User: I want to learn what makes a binder better against one target, an SRPBCC family protein from Propionibacteriaceae, by following replacements to a 68-residue minibinder.
Target sequence: MPGLNVVEVGVHGMTRFVVEFESALPPEELWRKLWELSRHSTAVPFTKVSSDDGSALRAGSHFVARTALGPLRFDDHMLVNRWQPPNYVVIIKTGPVLTGTIHASIEAVGTGSRLHWEQDFSVRGVPDVLATLVRMPVAVGYSRVLRRITG
Starting binder sequence: EEEEEEEEEEILAALASNFPQLFYLLQELAKDDKKKGGNTKETRKIIRKAYKIIMEIIELVIALEDRQ

Co-folded model of the target and the binder:
């Protein structure tokens, strides 16, 4: 049954969304694919994702997703607050526009795994109604990107 | 079958371009918020553009969901 083809997106409270899906990959492999930043660059059009020094991520690492479409530029800055491979990571968005916190966990399910991506998504200086409306498209986008990164 | 694959590619391409535009507009709104006494007409124009893009993204997502 292709339950993994269904976009599973939940909006919880005013600022939070959840993306959850199962993978045939064991936790260690899912984790490796998830945090290999080059895979993010491939999966997100017009966007390059890189760490400050090119090193593998760990607690205290900074990384940025830089989006460019012609003259339009946007940087999404992140800090790894907690790093517990292959099961758990906390990432804080630290830029001037996008804020909030990501809690991503991976648990074993049979010979595969399940990703639970919970994100407080906020936008600095934007009317609440607009921020709320943005959250759903963003959640769907994350769901598709995460599946692409880990496939 | 081939027409369905080409249509899906068009939907995905449109989605891909809408998100950078949306995030850019959100960035512009954040700048205008710091200038609350500034150009209110420009702020309303940016908000209207953002709403249009959000609606386009939603329509594209619905079209994509119908194909699964």
């Amino acid at each position: 049954m292709p339950g993994l083809n269904v976009v599973e997106v939940g909006v919880h409270g005013m600022t939070r969304f959840v993306v959850e899906f199962e993978s045939a990959l064991p936790p260690e492999e899912l984790w490796r694919k998830l945090w290999e930043l080059s895979r993010h660059s491939t999966a997100v059009p017009f966007t390059k994702v890189s760490s400050d020094d090119g090193s593998a991520l760990r607690a205290g690492s900074h990384f940025v997703a830089r989006t460019a479409l012609g003259p339009l530029r946007f940087d999404d800055h992140m800090l790894v607050n907690r790093w517990q491979p292959p099961n758990y990571v906390v990432i804080i968005k630290t830029g001037p526009v996008l804020t909030g916190t990501i809690h991503a966990s991976i648990e074993a399910v049979g010979t595969g795994s399940r990703l639970h991506w919970e994100q407080d998504f906020s936008v600095r200086g934007v009317p609440d109604v607009l921020a709320t409306l943005v959250r759903m498209p963003v959640a769907v986008g994350y769901s598709r990107v995460l599946r692409r990164i880990t496939g | 079958e081939e027409e369905e694959e080409e249509e899906e590619e068009e939907i995905l391409a449109a989605l891909a371009s809408n998100f950078p535009q949306l995030f850019y507009l959100l960035q512009e709104l954040a700048k205008d918020d710091k200038k609350k006494g500034g150009n209110t007409k420009e702020t309303r124009k940016i908000i209207r553009k953002a709403y249009k893009i959000i609606m386009e993204i939603i329509e594209l997502v619905i079209a994509l969901e119908d194909r699964q």
How does this starting design sit?

Expert: Everything here, poses and outcomes alike, is computed by a structure prediction model; none of it has been tested at the bench. In the modelled pose, two binder helices lie against the target. On helix 1, P20 touches the target's F46, T67 and L69, F23 reaches F74, L98 and V138, and the side chain of Q27 hydrogen-bonds to the backbone of R73. On helix 2, Y51, I54 and I57 meet the target's helical residues L130, L133, V134 and P137. The surface is mostly greasy, with arginines R144 and R148 at one edge.

User: Start with helix 2. Should I expect I53T to leave binding to the target intact, or change it?

Expert: I53 has no steady contact with the target. The prediction is that binding stays about level, so the baseline stands. T53 makes no steady contact either, which probably explains the small effect, although the modelled pose does shift.

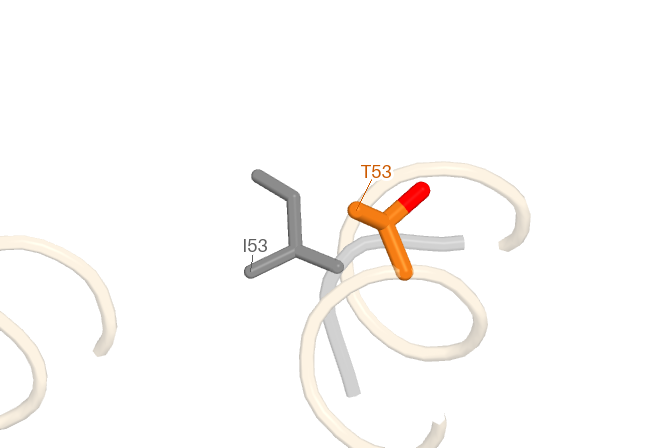
I53T on binder helix 2, with the old side chain in gray and the new one in orange; no target residue (blue) is close enough to be drawn. Dashes in these pictures mark polar contacts in a single prediction; some don't hold up in repeat predictions, and the text doesn't count them.

User: True or false: with P20L, I57M and V61A together, the binder no longer binds the target as well as the baseline.

Expert: P20 touches F46, T67 and L69; I57 sits on P137; V61 only grazes V140. False: this variant is predicted to bind better, and it becomes the baseline. L20 now covers T67, A68, L69, L72 and F74, M57 stays on P137, and A61 settles against M136, P137 and V140. Elsewhere, E8 and E9 form salt bridges with R144 and R148, and L12 packs against R148, while F19, Q21 and L22 lose contacts. A longer greasy side chain at 20 probably suits this patch, but the three replacements can't be separated.

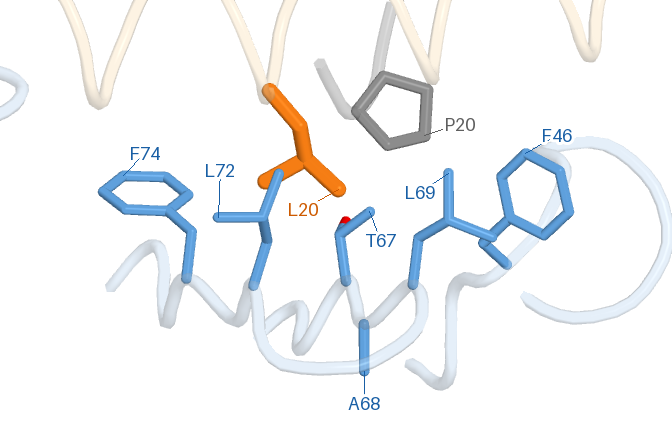
P20L on binder helix 1, near the target's F46, T67, A68, L69, L72 and F74.

User: Assume E9K, L22Q and M57F were introduced. Is binding to the target predicted to drop?

Expert: In the baseline, E9 pairs with R148, L22 brushes V134, and M57 rests on P137. Yes, it's predicted to drop, and by a lot; the baseline stays. The model gives no trustworthy pose, so there are no new contacts to read. K9 would put positive charge near an arginine, a plausible problem, but any of the three could be responsible.

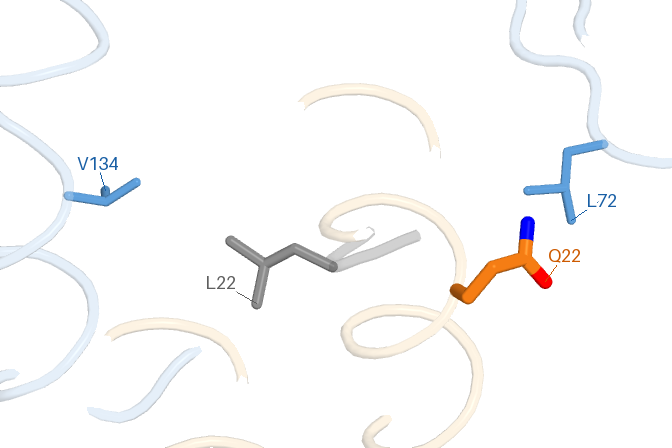
L22Q laid onto the earlier design's pose, near the target's L72 and V134.

User: Should I expect I58V to leave binding to the target intact, or change it?

Expert: I58 packs against P137 from helix 2. Binding is predicted to stay about the same, so the baseline is unchanged. V58 keeps that contact, likely because it is nearly as large and just as greasy.

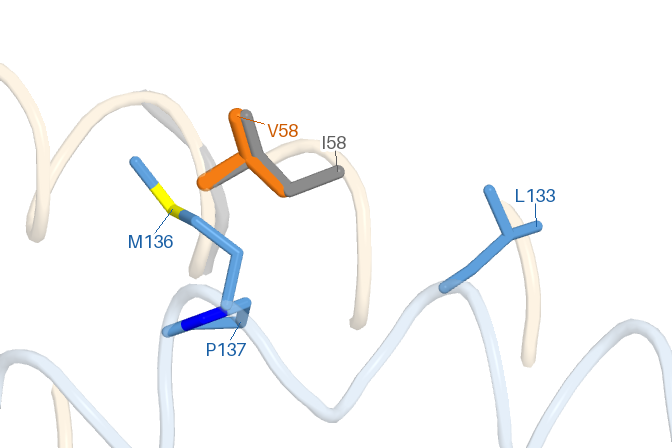
I58V on binder helix 2, near the target's L133, M136 and P137.

User: True or false: with A13W, M57W and A61Q, the binder no longer binds the target as well as the baseline.

Expert: A13 nestles against P45 and F46, M57 against P137, and A61 against M136, P137 and V140. True; binding is predicted to be far weaker, and the baseline holds. Again there's no reliable pose. All three side chains grow, two of them to tryptophan, so crowding is a reasonable suspicion, though not one we can assign to a single position.

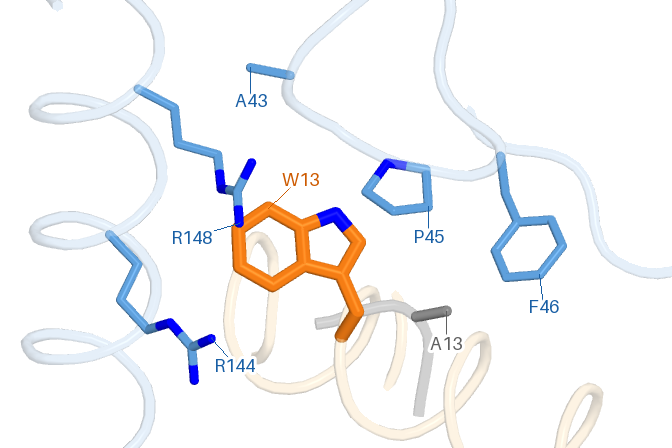
A13W on binder helix 1, near the target's A43, P45, F46, R144 and R148.

User: Assume L15M, Y24E and A50K were introduced. Is binding to the target predicted to drop?

Expert: L15 grazes P137, Y24 lies on L72, and A50 grazes L130. Yes, a clear drop is predicted, and the baseline stays. Yet M15 packs on P137, E24 still touches L72, the K50 side chain hydrogen-bonds to the backbone of G125, E8 pairs with R148, and L26 gains G125. The contacts don't explain the loss, a reminder that more of them need not mean a better design.

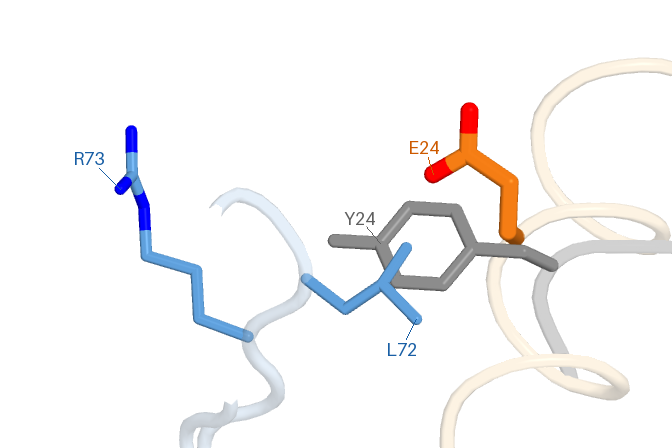
Y24E on binder helix 1, near the target's L72 and R73.

User: Should I expect A16G, I54M and L64W to leave binding to the target intact, or change it?

Expert: A16 touches P45 and F46; I54 fits among L130, L133 and V134; L64 covers V140 and R144. Change it, much for the worse, according to the prediction, so the baseline remains. No dependable pose emerges. Glycine can loosen a helix and tryptophan is much bulkier than leucine, but the blame can't be divided.

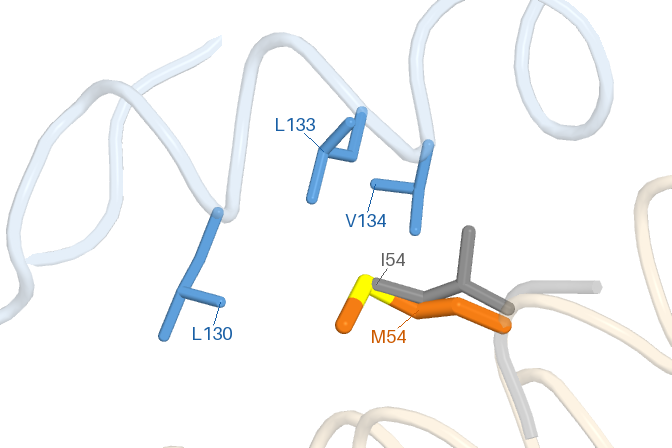
I54M on binder helix 2, near the target's L130, L133 and V134.

User: True or false: with E8Q, Y51M and L64H, the binder no longer binds the target as well as the baseline.

Expert: E8 holds a salt bridge with R144, Y51 packs on L133, and L64 covers V140 and R144. True, with a large predicted loss; the baseline stands. With no credible pose, the contacts can't say why. Q8 gives up the negative charge facing R144, but that is only one of three changes.

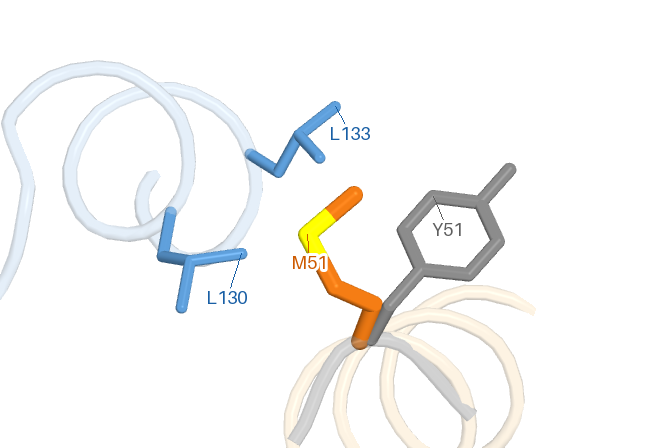
Y51M laid onto the earlier design's pose, near the target's L130 and L133.

User: Assume F23L were introduced, alone. Is binding to the target predicted to drop?

Expert: F23 on helix 1 packs against F74, V97 and V123. No, it's predicted to rise, and this variant becomes the baseline. L23 touches F74 and L98 instead. Around it, I58 gains M136, E65 forms a salt bridge with R144, and Q68 packs on R144. The smaller side chain may let the binder settle better here, and since nothing else changes, the gain belongs to this replacement.

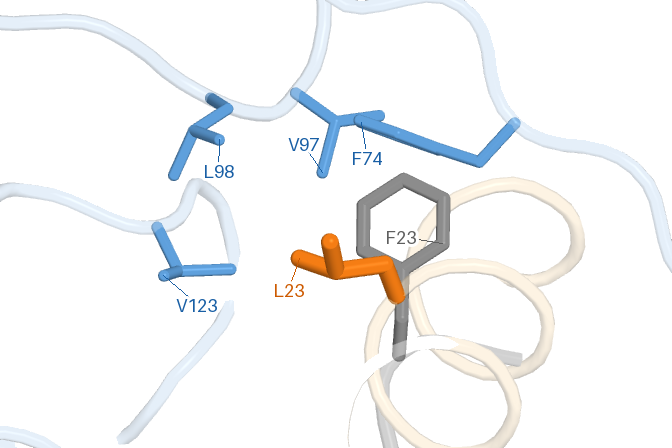
F23L on binder helix 1, near the target's F74, V97, L98 and V123.

User: Next door, should I expect L22T to leave binding to the target intact, or change it?

Expert: L22 only brushes V134. Change it, for the worse: binding is predicted to fall, and the baseline stays. T22 has no steady contact with the target. Threonine is smaller and more polar, which probably suits a spot beside a valine less well.

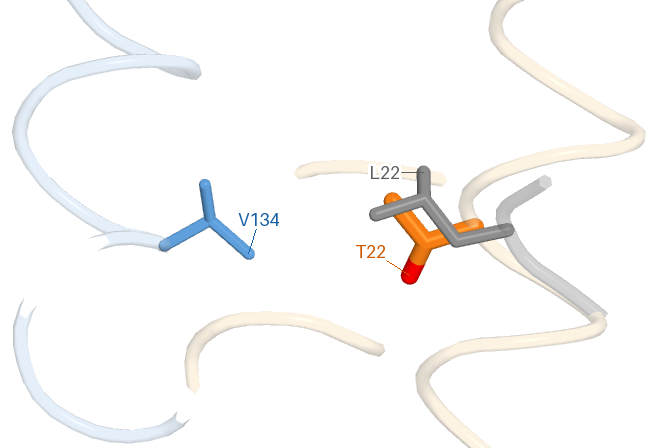
L22T on binder helix 1, near the target's V134.

User: True or false: with A16Q, L26F and R67I, the binder no longer binds the target as well as the baseline.

Expert: A16 packs on P45 and F46, L26 on V123 and V126, and R67 touches nothing steadily. False; it's predicted to bind better, and it becomes the baseline. Q16 keeps P45 and F46, adds T67, and hydrogen-bonds to T47 and T67. F26 holds the same two valines, and the backbone of I67 hydrogen-bonds to R144. L22 regains V134, while Y51 loses L130, I58 loses M136, and E65 loses its salt bridge. A polar side chain that reaches two threonines is a likely help, but the credit is shared.

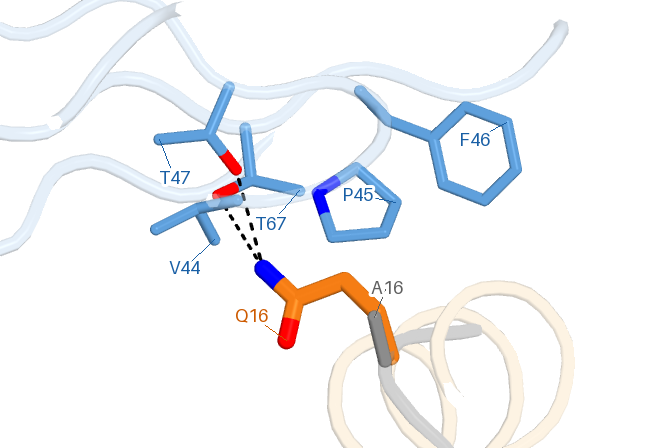
A16Q on binder helix 1, near the target's V44, P45, F46, T47 and T67.

User: Assume E8Q, Y24F and L64Q were introduced. Is binding to the target predicted to drop?

Expert: E8 pairs with R144, Y24 lies on L72, and L64 packs on V140 and R144, with its backbone hydrogen-bonded to R144. No, it's predicted to stay about level, and the baseline is kept. Q8 still hydrogen-bonds to R144, F24 stays on L72, Q64 keeps its packing, and L12 gains V145. Polar contact seems able to stand in for the charge at 8, at least in this company.

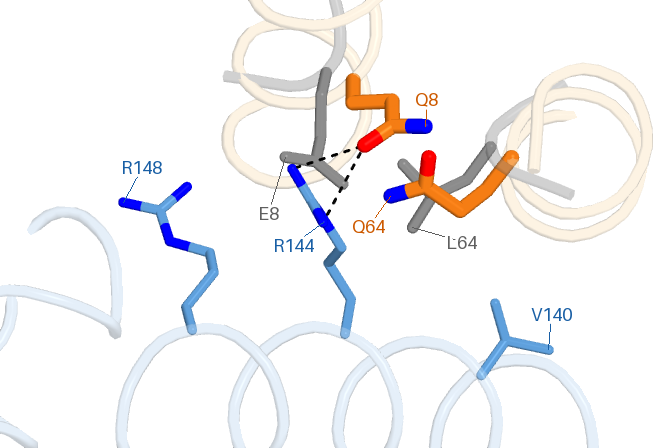
L64Q and E8Q, near the target's V140, R144 and R148.

User: Should I expect Y51F to leave binding to the target intact, or change it?

Expert: Y51 packs on L133. Leave it about as it was, the model predicts, so the baseline doesn't move. F51 keeps L133, though nearby M55 loses it. The tyrosine's hydroxyl apparently matters little.

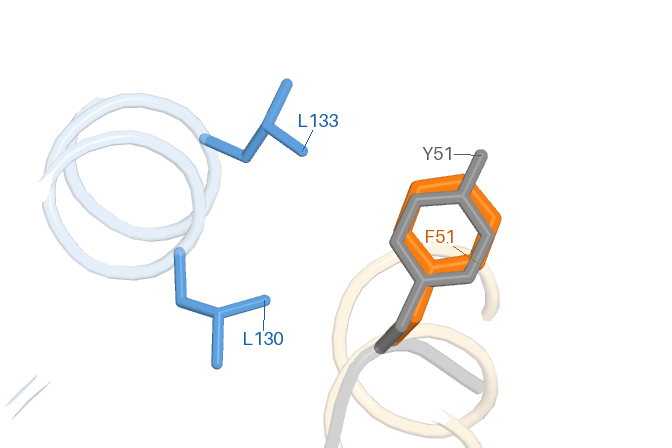
Y51F on binder helix 2, near the target's L130 and L133.

User: True or false: with L12K, L20M and A61L, the binder no longer binds the target as well as the baseline.

Expert: L12 packs on R148, L20 spans T67, A68, L69, L72, R73 and F74, and A61 sits on M136, P137 and V140. True; the predicted loss is large, and the baseline stays. No pose can be trusted. K12 would set positive charge beside R148, a likely handicap, but the other two replacements may contribute.

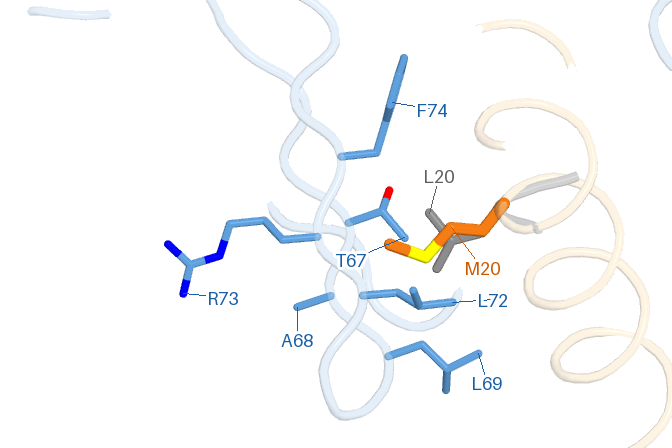
L20M on binder helix 1, near the target's T67, A68, L69, L72, R73 and F74.

User: Assume F26W, Q27D and L64F were introduced. Is binding to the target predicted to drop?

Expert: F26 packs on V123 and V126, Q27 on F74 and V97, and L64 on V140 and R144. Yes, predicted to drop; the baseline remains. W26 adds V134 and L12 gains V145, but D27 loses F74, L64's backbone hydrogen bond is gone, L22 loses V134, and E65 loses V140. A charged aspartate beside greasy F74 and V97 is one possible cause among three.

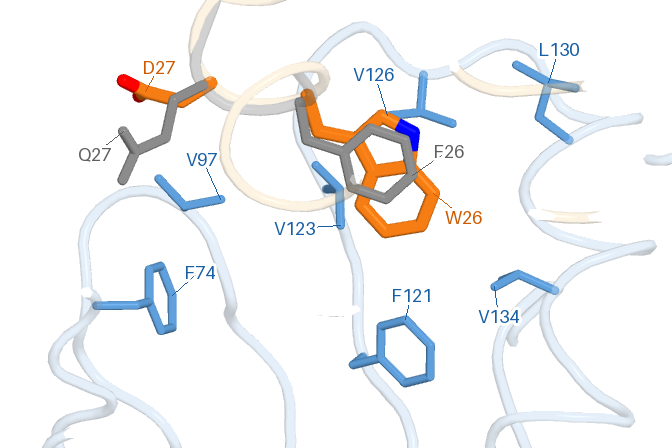
F26W and Q27D, near the target's F74, V97, F121, V123, V126, L130 and V134.

User: Should I expect F19Y, Y51G and I54V to leave binding to the target intact, or change it?

Expert: F19 touches F121 and V138, Y51 packs on L133, and I54 on L130, L133 and V134. Binding is predicted to hold about level, so the baseline stays. Y19 keeps only V138, G51 just grazes L130, V54 keeps L133 and V134, and M55 loses L133. The greasy contacts that remain may be enough.

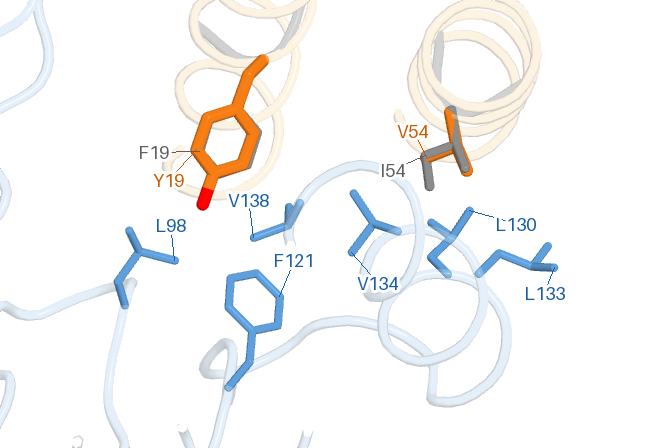
I54V and F19Y, near the target's L98, F121, L130, L133, V134 and V138.

User: True or false: with Y24H, the binder no longer binds the target as well as the baseline.

Expert: Y24 lies on L72. False; it's predicted to bind about as well, and the baseline is unchanged. H24 still rests on L72, so another ring seems to serve here.

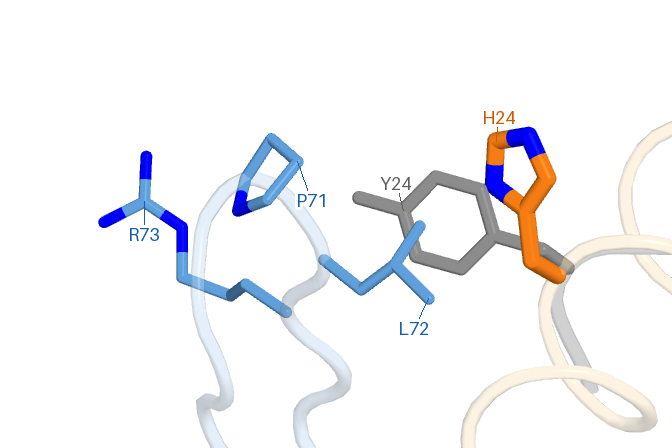
Y24H on binder helix 1, near the target's P71, L72 and R73.

User: Which design is best overall, then?

Expert: The A16Q, L26F and R67I variant, which also carries P20L, I57M, V61A and F23L. It is predicted to bind far better than the starting design.
Final binder sequence: EEEEEEEEEEILAALQSNFLQLLYLFQELAKDDKKKGGNTKETRKIIRKAYKIIMEMIELAIALEDIQ

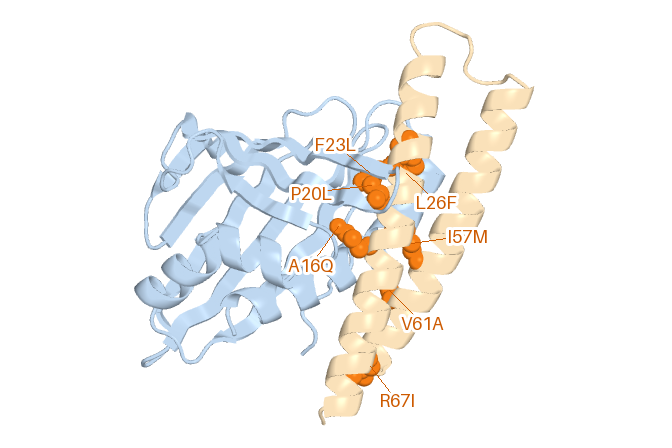
The whole final complex, with the target in pale blue, the binder in pale orange, and the side chains that differ from the start as orange spheres.

User: So what does this target want from a binder?

Expert: The predictions favor a greasy helix 1 with a few well-placed polar groups. Leucine at 23 has the clearest support, having gained on its own over phenylalanine. Leucine at 22 is worth keeping, since threonine alone costs binding. Leucine at 20, over T67 to F74, and glutamine at 16, near T47 and T67, both arrived in improved groups, so their individual shares are unknown. The same goes for phenylalanine at 26.

On helix 2, methionine at 57 and small alanine at 61 suit the surface around P137, again on grouped evidence. Near R144 and R148, acidic or neutral polar side chains look sensible: E8 can become glutamine without a predicted loss, in one combination.

Some positions are forgiving. Y24 accepts phenylalanine or histidine, Y51 accepts phenylalanine, and I58 accepts valine.

Be wary of lysine at 9 or 12, close to R148, and of larger side chains at 13, 57 and 61. Those all appeared in variants that fell sharply, but always in company, so treat them as cautions rather than rules.